# Designing a minibinder for GreA

The target is the bacterial transcription elongation factor GreA.

Target sequence: MTDKPVPLTREGKAKLEVELEELRMARKAIAERIHNAQELGSSQADAEYEDAKQEQGRTEGRILELEDILRRGTVIDEVSAHHANRVMVGSGVEVEQDGKRHHYRIVGAPEADPAGGKISNESPVGSALLGKSVGDSVDVNVPRGVIKVKILKID

Starting binder sequence: SEAREDLRRFREAFRAFKKAHKEGKLTKKNIKEMYRRYEALRAKHPGVLSEEEWERIEQYLILL

Predicted structure:
């Protein structure tokens, strides 16, 4: 299951690579804080040690997550997505949803940003749109029931 | 009231969820849990939020 390819834009992959490098640099600084706290042996040093250990846990967890994403990452063909007759990861899609028009760009889950119109290929809406054509209507199961989403344009 | 308190707890959870998303820390478990909280609140207290407010929250969740 975790071996599933993760679609990434070229820009998205580059951003994740930068984040990973920054975290690897932070890893070293955190290790030094832990070492220094261990040498002091005071109650203040105990608190500093616990703070650094907590930050280490968060940092190592994010590093593992990014390493897995990048190991499974596949750079999508954005040019083909722009010219496709069917929705694919990387496509822009104009839809009518609940009588309102929305423009979405389908991206891999790590790049999703609903406020910016980037929707996850794994989301209820994103997954339902994949493989569909202009003029298609899809029913999407959401907490309030079923909504109907009609594809007006692929770009 | 129970409805007011349940809404307060939900808003705290949703605020934490949005913060985790902004910080790049969302997981599939976080998303599933936020769905569960939304469904539970809506089923128990459908009148605690307007339809527009329910739709705004749902729209955010169904795109992740």
């Amino acid at each position: 299951m975790t071996d599933k390819p993760v679609p990434l834009t070229r820009e998205g992959k580059a951003k994740l690579e930068v984040e990973l490098e920054e975290l690897r640099m932070a890893r070293k600084a955190i290790a030094e804080r832990i070492h220094n706290a261990q040498e002091l042996g005071s109650s203040q040093a105990d608190a500093e040690y616990e703070d650094a250990k907590q930050e280490q846990g968060r940092t190592e967890g994010r590093i593992l997550e990014l390493e897995d994403i990048l190991r499974r990452g596949t750079v999508i063909d954005e040019v083909s997505a722009h010219h496709a007759n069917r929705v694919m990861v990387g496509s822009g899609v104009e839809v009518e949803q609940d009588g309102k028009r929305h423009h979405y760009r389908i991206v891999g889950a790590p790049e999703a940003d609903p406020a910016g119109g980037k929707i996850s290929n794994e989301s209820p809406v994103g997954s339902a749109l994949l493989g569909k054509s202009v003029g298609d209507s899809v029913d999407v199961n959401v907490p309030r029931g079923v909504i109907k989403v009609k594809i007006l344009k692929i770009d | 009231s129970e409805a007011r308190e349940d809404l307060r707890r939900f808003r705290e959870a949703f605020r934490a969820f949005k913060k985790a998303h902004k910080e790049g820390k969302l997981t599939k478990k976080n998303i599933k849990e936020m769905y569960r909280r939304y469904e539970a609140l809506r089923a128990k207290h459908p009148g605690v939020l307007s339809e527009e407010e329910w739709e705004r929250i749902e729209q955010y969740l169904i795109l992740l």

All structures and binding effects here are computed estimates that only experiments could confirm.

## The binder's third helix and its neighbours

Trial 1. Does p.Lys28Arg + p.Gln59Leu + p.Ile62Asp bind more tightly than the starting design?

Prediction: Yes, more tightly. In a shifted pose, Asp62 gives up isoleucine's contacts with target Val125 and Val142 for a salt bridge to target Arg144, despite the like charge of target Asp98 nearby. Leu59 trades hydrogen bonds to target Gln97 and Tyr104 for packing against His102, while Arg28 grazes target Pro124. No single substitution can be credited, and all three enter the parent, the best design so far.

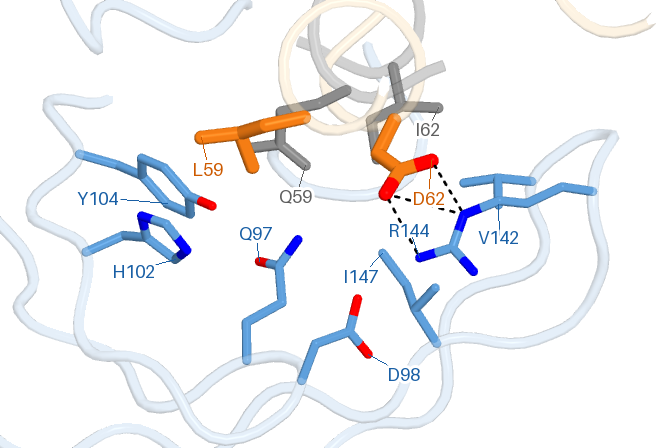
Substitutions p.Ile62Asp and p.Gln59Leu near target His102 and Arg144, with old side chains gray, new ones orange and target residues blue. Throughout, dashed lines are the polar contacts of just the one model drawn; the text goes by what most predictions agree on, which may be fewer bonds.

Trial 2. Would p.Leu61Ile count as affinity-maturing?

Prediction: Yes, it matures affinity. Leu61 has no lasting target contact, and isoleucine only brushes target Pro143. Its branched shape may fit better, though so light a touch explains little. Ile61 joins the parent.

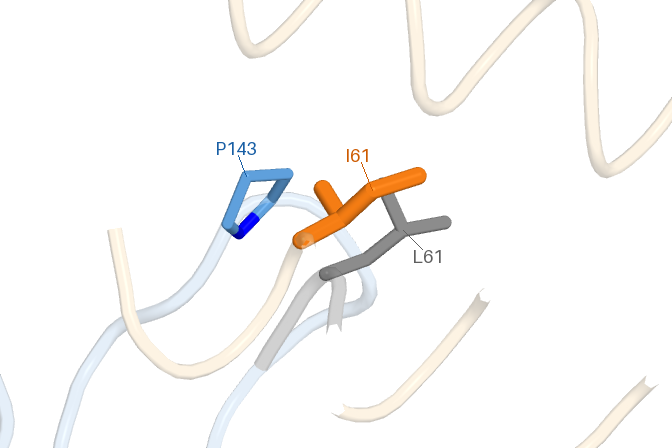
Substitution p.Leu61Ile beside target Pro143.

Trial 3. Is p.Glu23Lys + p.Leu63Tyr a stronger binder than the parent?

Prediction: No, far weaker. Leu63 nestles among target Tyr104, Pro114, Ile119 and Val125. Tyrosine gains a hydrogen bond to target Gln97 but loses Pro114, and may be too bulky for this hydrophobic patch. Position 23 stays peripheral, so the pair is dropped with suspicion mainly on Tyr63.

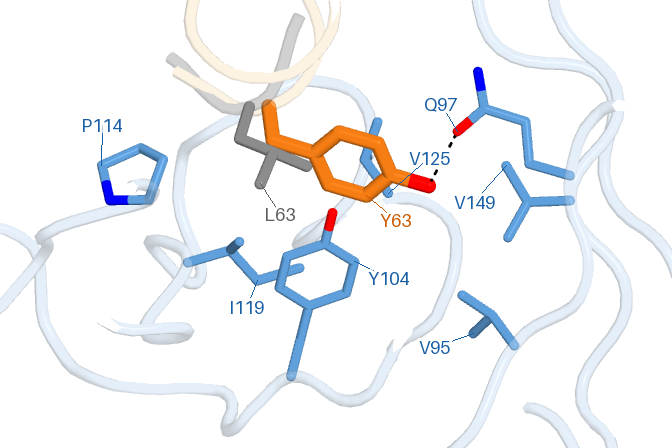
Substitution p.Leu63Tyr among target Gln97, Tyr104, Pro114, Ile119 and Val125.

Trial 4. Does p.Glu23Val + p.Leu59Pro tighten binding?

Prediction: No, binding is much weaker, and no reliable complex emerges. Glu23 only skims the target in the parent, whereas Leu59 rests against target His102. Proline lacks a backbone amide hydrogen and could disrupt the third helix, although it is not tested alone.

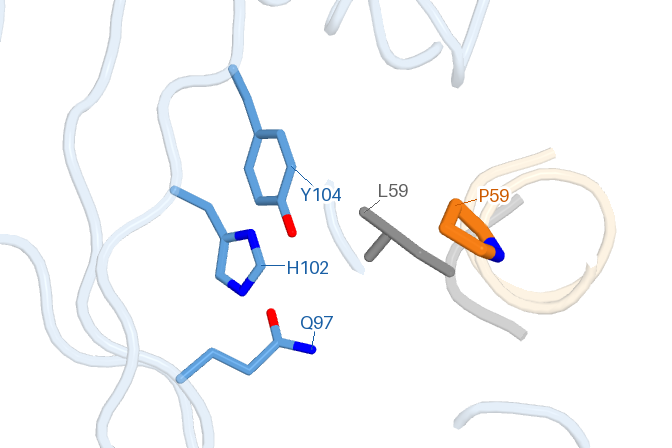
Substitution p.Leu59Pro with target Gln97, His102 and Tyr104.

## Across the first two helices and the rim

Trial 5. Does p.Lys22Asn + p.Arg28Phe + p.Glu55Ser mature affinity?

Prediction: No, it erodes affinity sharply. Ser55 reduces a salt bridge with target Lys100 to a hydrogen bond. Phe28 leaves target Pro124, against which the parent's arginine now packs, and Asn22 loses a faint touch on target Arg62. Binder Ile31 also replaces Tyr35 against target Pro143. Any of these could contribute.

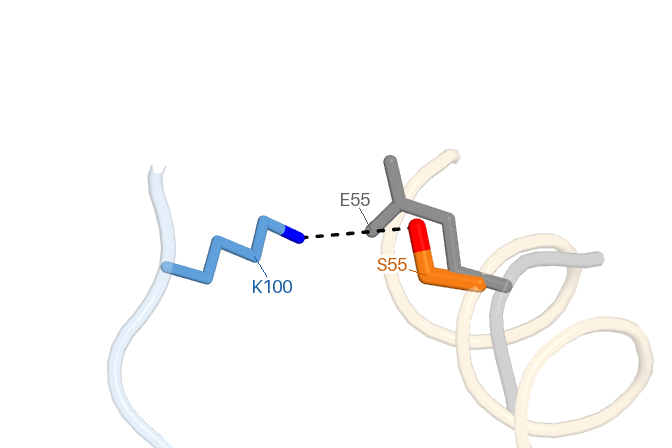
Substitution p.Glu55Ser beside target Lys100.

Trial 6. Is p.His21Leu + p.Arg28Ile stronger than the parent?

Prediction: No, weaker. In the first helix, His21 hydrogen-bonds to the backbone of target Ala112 and lies against Ala112 and Pro114. Leucine keeps only Pro114. In the second helix, Ile28 loses target Pro124, perhaps for lack of reach.

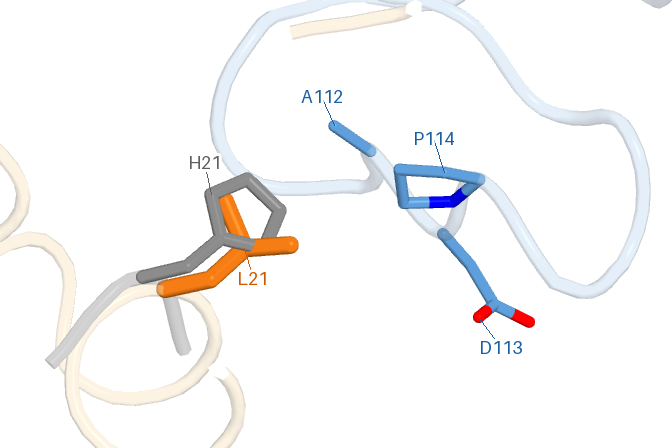
Substitution p.His21Leu beside target Ala112, Asp113 and Pro114.

Trial 7. Does p.Lys25Glu bind more tightly than the parent?

Prediction: No, binding is weaker. Neither side chain at this loop position touches the target consistently, so contacts offer no explanation. Reversing the charge might bring longer-range repulsion from the target's acidic residues.

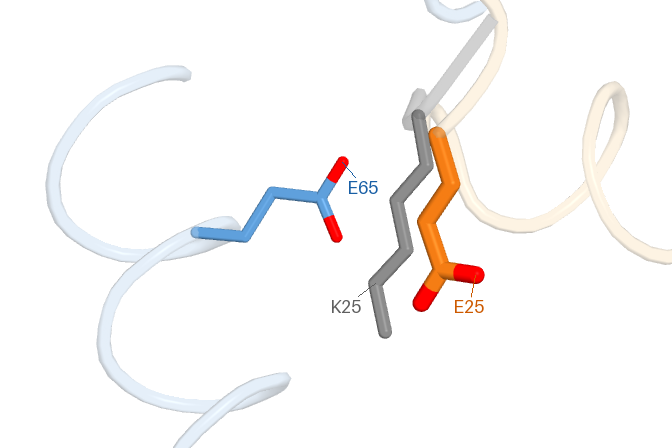
Substitution p.Lys25Glu with target Glu65.

## The binder's C-terminal stretch

Trial 8. Would p.Leu63Phe + p.Leu64Asp be an affinity-maturing change?

Prediction: No, affinity falls steeply, and the binder finds no dependable placement. In the parent, Leu63 fills the hydrophobic patch and Leu64 leans on target Pro114. A larger ring may crowd the former site, while a carboxylate is a poor partner for proline. The effects cannot be separated.

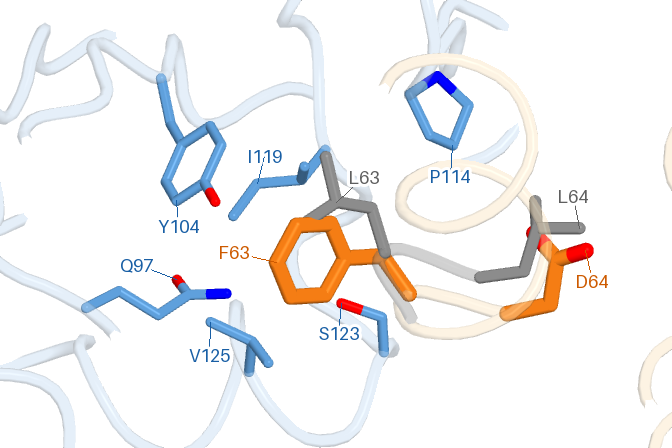
Substitutions p.Leu63Phe and p.Leu64Asp near target Tyr104, Pro114, Ile119 and Val125.

Trial 9. Is p.Glu58Leu + p.Leu59Ala + p.Tyr60Phe the stronger binder?

Prediction: No, far weaker. Leu58 still lies against target Arg144 but cannot form glutamate's salt bridge. Ala59 no longer reaches target His102, and Phe60 keeps target Pro114 while losing Ala115. Three neighbouring positions each give something up.

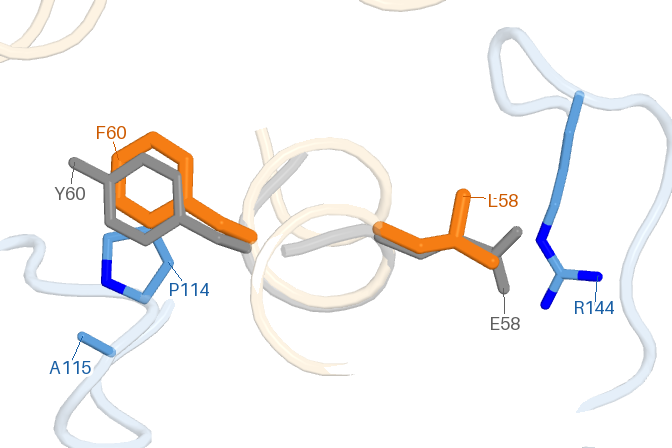
Substitutions p.Tyr60Phe and p.Glu58Leu with target Pro114, Ala115 and Arg144.

Trial 10. Does p.Ile61Trp tighten binding?

Prediction: No, binding is much weaker. Like isoleucine, tryptophan merely grazes target Pro143. Binder Asp62 gains contacts with target Gln97 and Ile147, but Tyr60 loses target Ala115 and Leu63 loses target Val125. The large ring probably nudges the helix out of its seat.

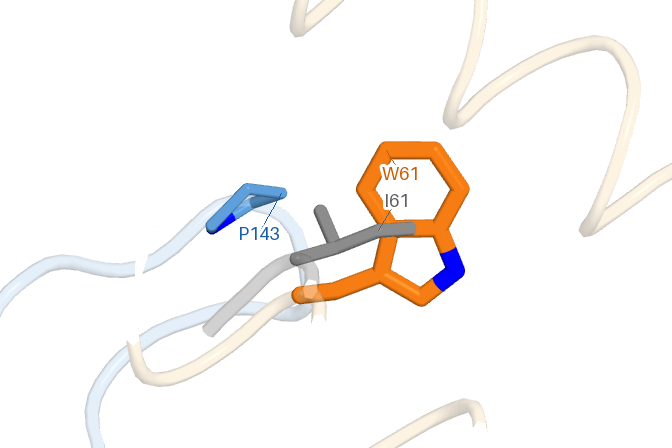
Substitution p.Ile61Trp beside target Pro143.

Trial 11. Does p.Leu59Trp mature affinity?

Prediction: No, it erodes affinity sharply. Leucine packs only against target His102. Tryptophan hydrogen-bonds to target His102 and Tyr104 and packs against both, plus Pro114 and Ala115. These contacts do not account for the loss, and they show that touching more of the target is no guarantee of improvement.

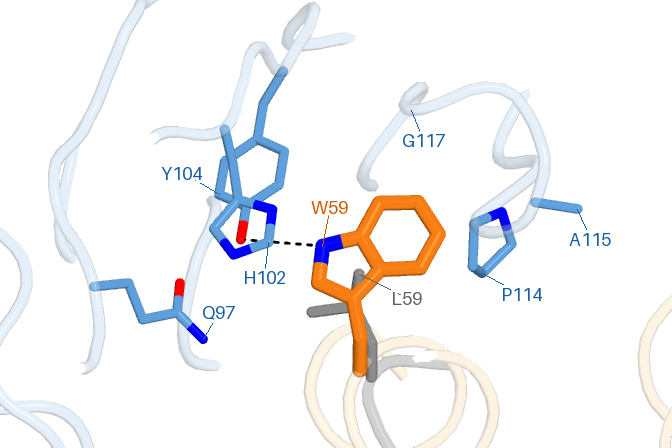
Substitution p.Leu59Trp among target His102, Tyr104, Pro114 and Ala115.

## Facing target Arg144 and the Pro114 loop

Trial 12. Is p.His21Phe + p.Asp62Trp stronger than the parent?

Prediction: No, far weaker, with no trustworthy bound arrangement. Phenylalanine cannot make histidine's hydrogen bond to target Ala112, and tryptophan puts neutral bulk where aspartate pairs with target Arg144. The second change seems more drastic, but this trial cannot divide the blame.

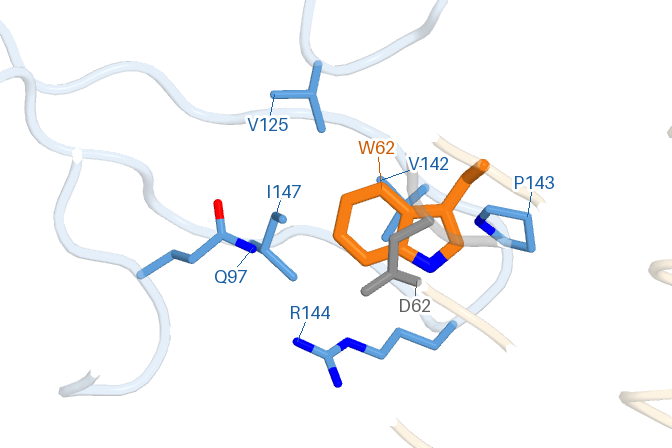
Substitution p.Asp62Trp near target Val142, Pro143 and Arg144.

Trial 13. Does p.Lys25Ala + p.Glu58Arg + p.Leu59Pro bind more tightly?

Prediction: No, binding is much weaker. Arg58 abandons the like-charged target Arg144 and hydrogen-bonds to target His102 and Tyr104 instead. Pro59 moves from target His102 to Pro114, and binder Asp62 stops packing against Arg144. Position 25 still makes no steady contact. Charge reversal and a helix-straining proline are both plausible causes.

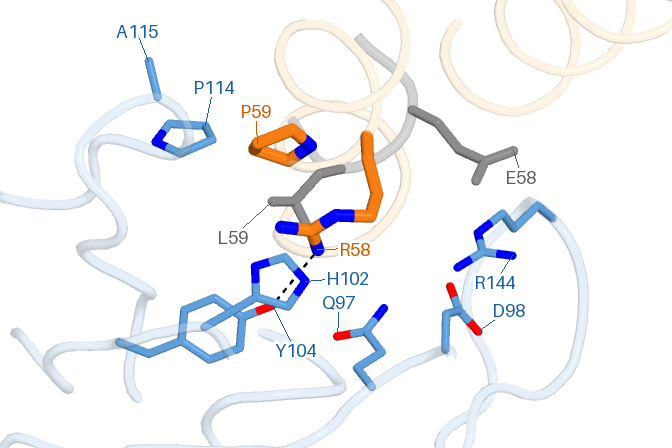
Substitutions p.Glu58Arg and p.Leu59Pro with target His102, Tyr104, Pro114 and Arg144.

Trial 14. Would p.Tyr60Trp count as affinity-maturing?

Prediction: No, it erodes affinity. Both rings lie against target Pro114 and Ala115, but with tryptophan, binder Leu63 loses target Val125. The extra bulk may disturb packing one helical turn away.

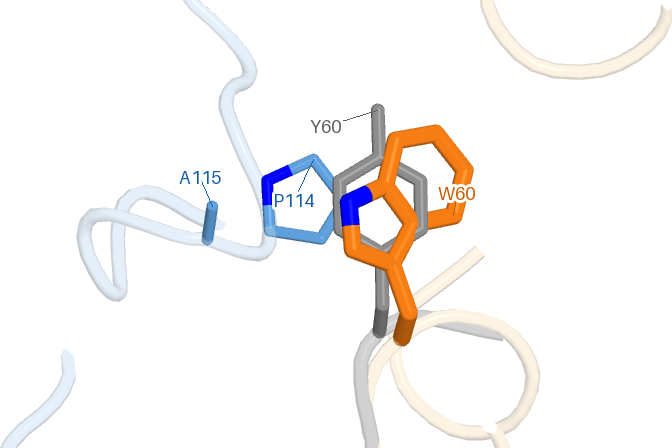
Substitution p.Tyr60Trp against target Pro114 and Ala115.

Trial 15. Is p.His21Phe + p.Tyr60Ile a stronger binder?

Prediction: No, about equivalent, so the parent stays. Phe21 keeps target Ala112 and Pro114 without the hydrogen bond, while Ile60 holds Ala115 and releases Pro114. Unless the changes offset each other, both are tolerated, which points to Trp62 as the likelier problem in trial 12.

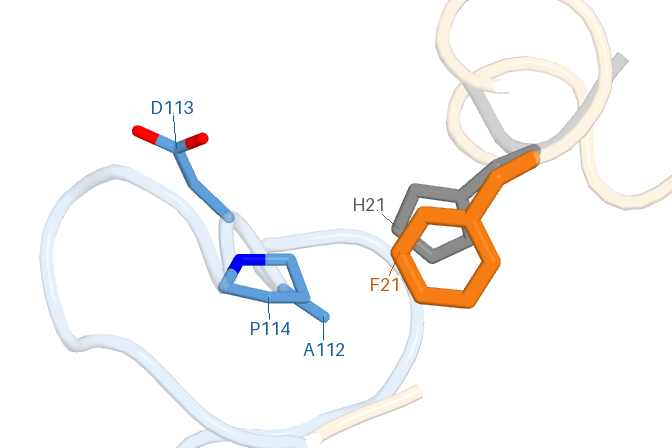
Substitution p.His21Phe beside target Ala112, Asp113 and Pro114.

Trial 16. Does p.Glu58Trp tighten binding?

Prediction: No, binding is much weaker. Tryptophan packs against target Arg144 but forfeits the salt bridge. New packing of binder Glu55 against target Lys100, and of Asp62 against target Val142, does not compensate. Together with the leucine and arginine variants, this suggests that position 58 needs negative charge.

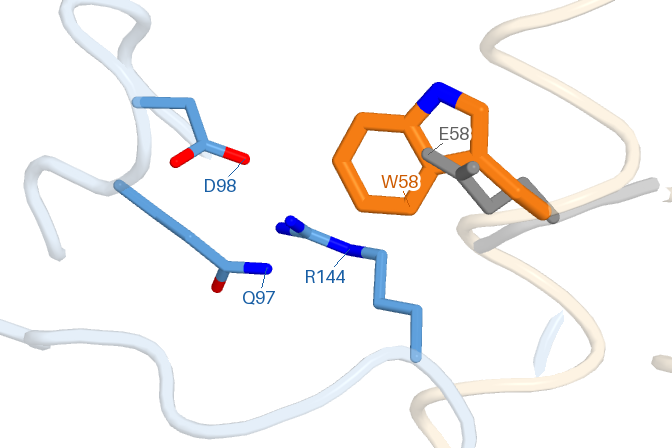
Substitution p.Glu58Trp near target Gln97, Asp98 and Arg144.

Trial 17. Does p.His21Tyr + p.Gly24Arg mature affinity?

Prediction: Yes, it matures affinity. Tyr21 preserves packing against target Ala112 and Pro114 without the backbone hydrogen bond. Where the loop's glycine has no steady contact, Arg24 forms a salt bridge to target Glu65, and binder Ile61 now settles against target Pro143. The added bridge is a plausible reason, though neither substitution is isolated. Both are kept.

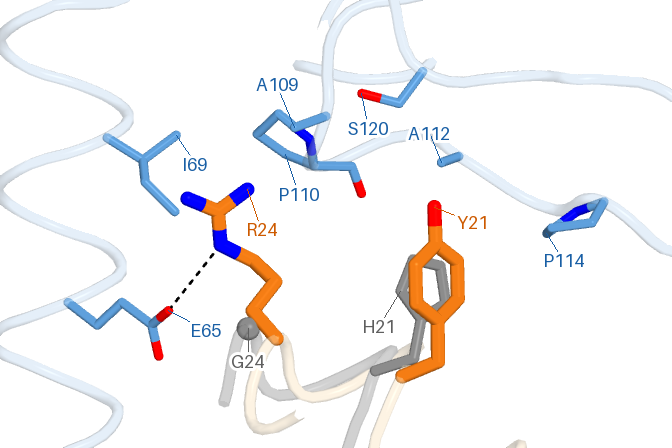
Substitutions p.His21Tyr and p.Gly24Arg with target Glu65, Ala112 and Pro114.

## What GreA wants from a binder

The best design combines trials 1, 2 and 17. It is predicted to bind far better than the start, with a confidently modelled interface.

Final binder sequence: SEAREDLRRFREAFRAFKKAYKERKLTRKNIKEMYRRYEALRAKHPGVLSEEEWERIELYIDLL

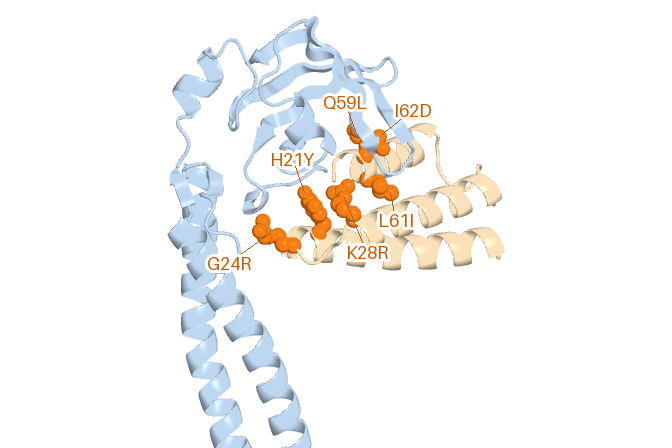
The final complex, with the target pale blue, the binder pale orange and side chains that differ from the start as orange spheres.

The predictions favor complementary charges: binder Glu58 and Asp62 toward target Arg144, Glu55 toward target Lys100, and Arg24 toward target Glu65. Of these, only position 58 is tested alone.

They also favor moderate hydrophobic side chains along the third helix and tail: Leu59 against target His102, Ile61 against Pro143, Leu63 against Tyr104, Ile119 and Val125, and Leu64 against Pro114. A ring at binder position 21 and tyrosine at 60 suit the target loop around Pro114. From the second helix, Arg28 rests on target Pro124, and Tyr35 on target Pro143 and Arg144.

The predictions argue against tryptophan anywhere from binder positions 58 to 61 and against glutamate at 25. On evidence from combined substitutions only, they also discourage proline at 59, tryptophan at 62 and aromatic rings at 63.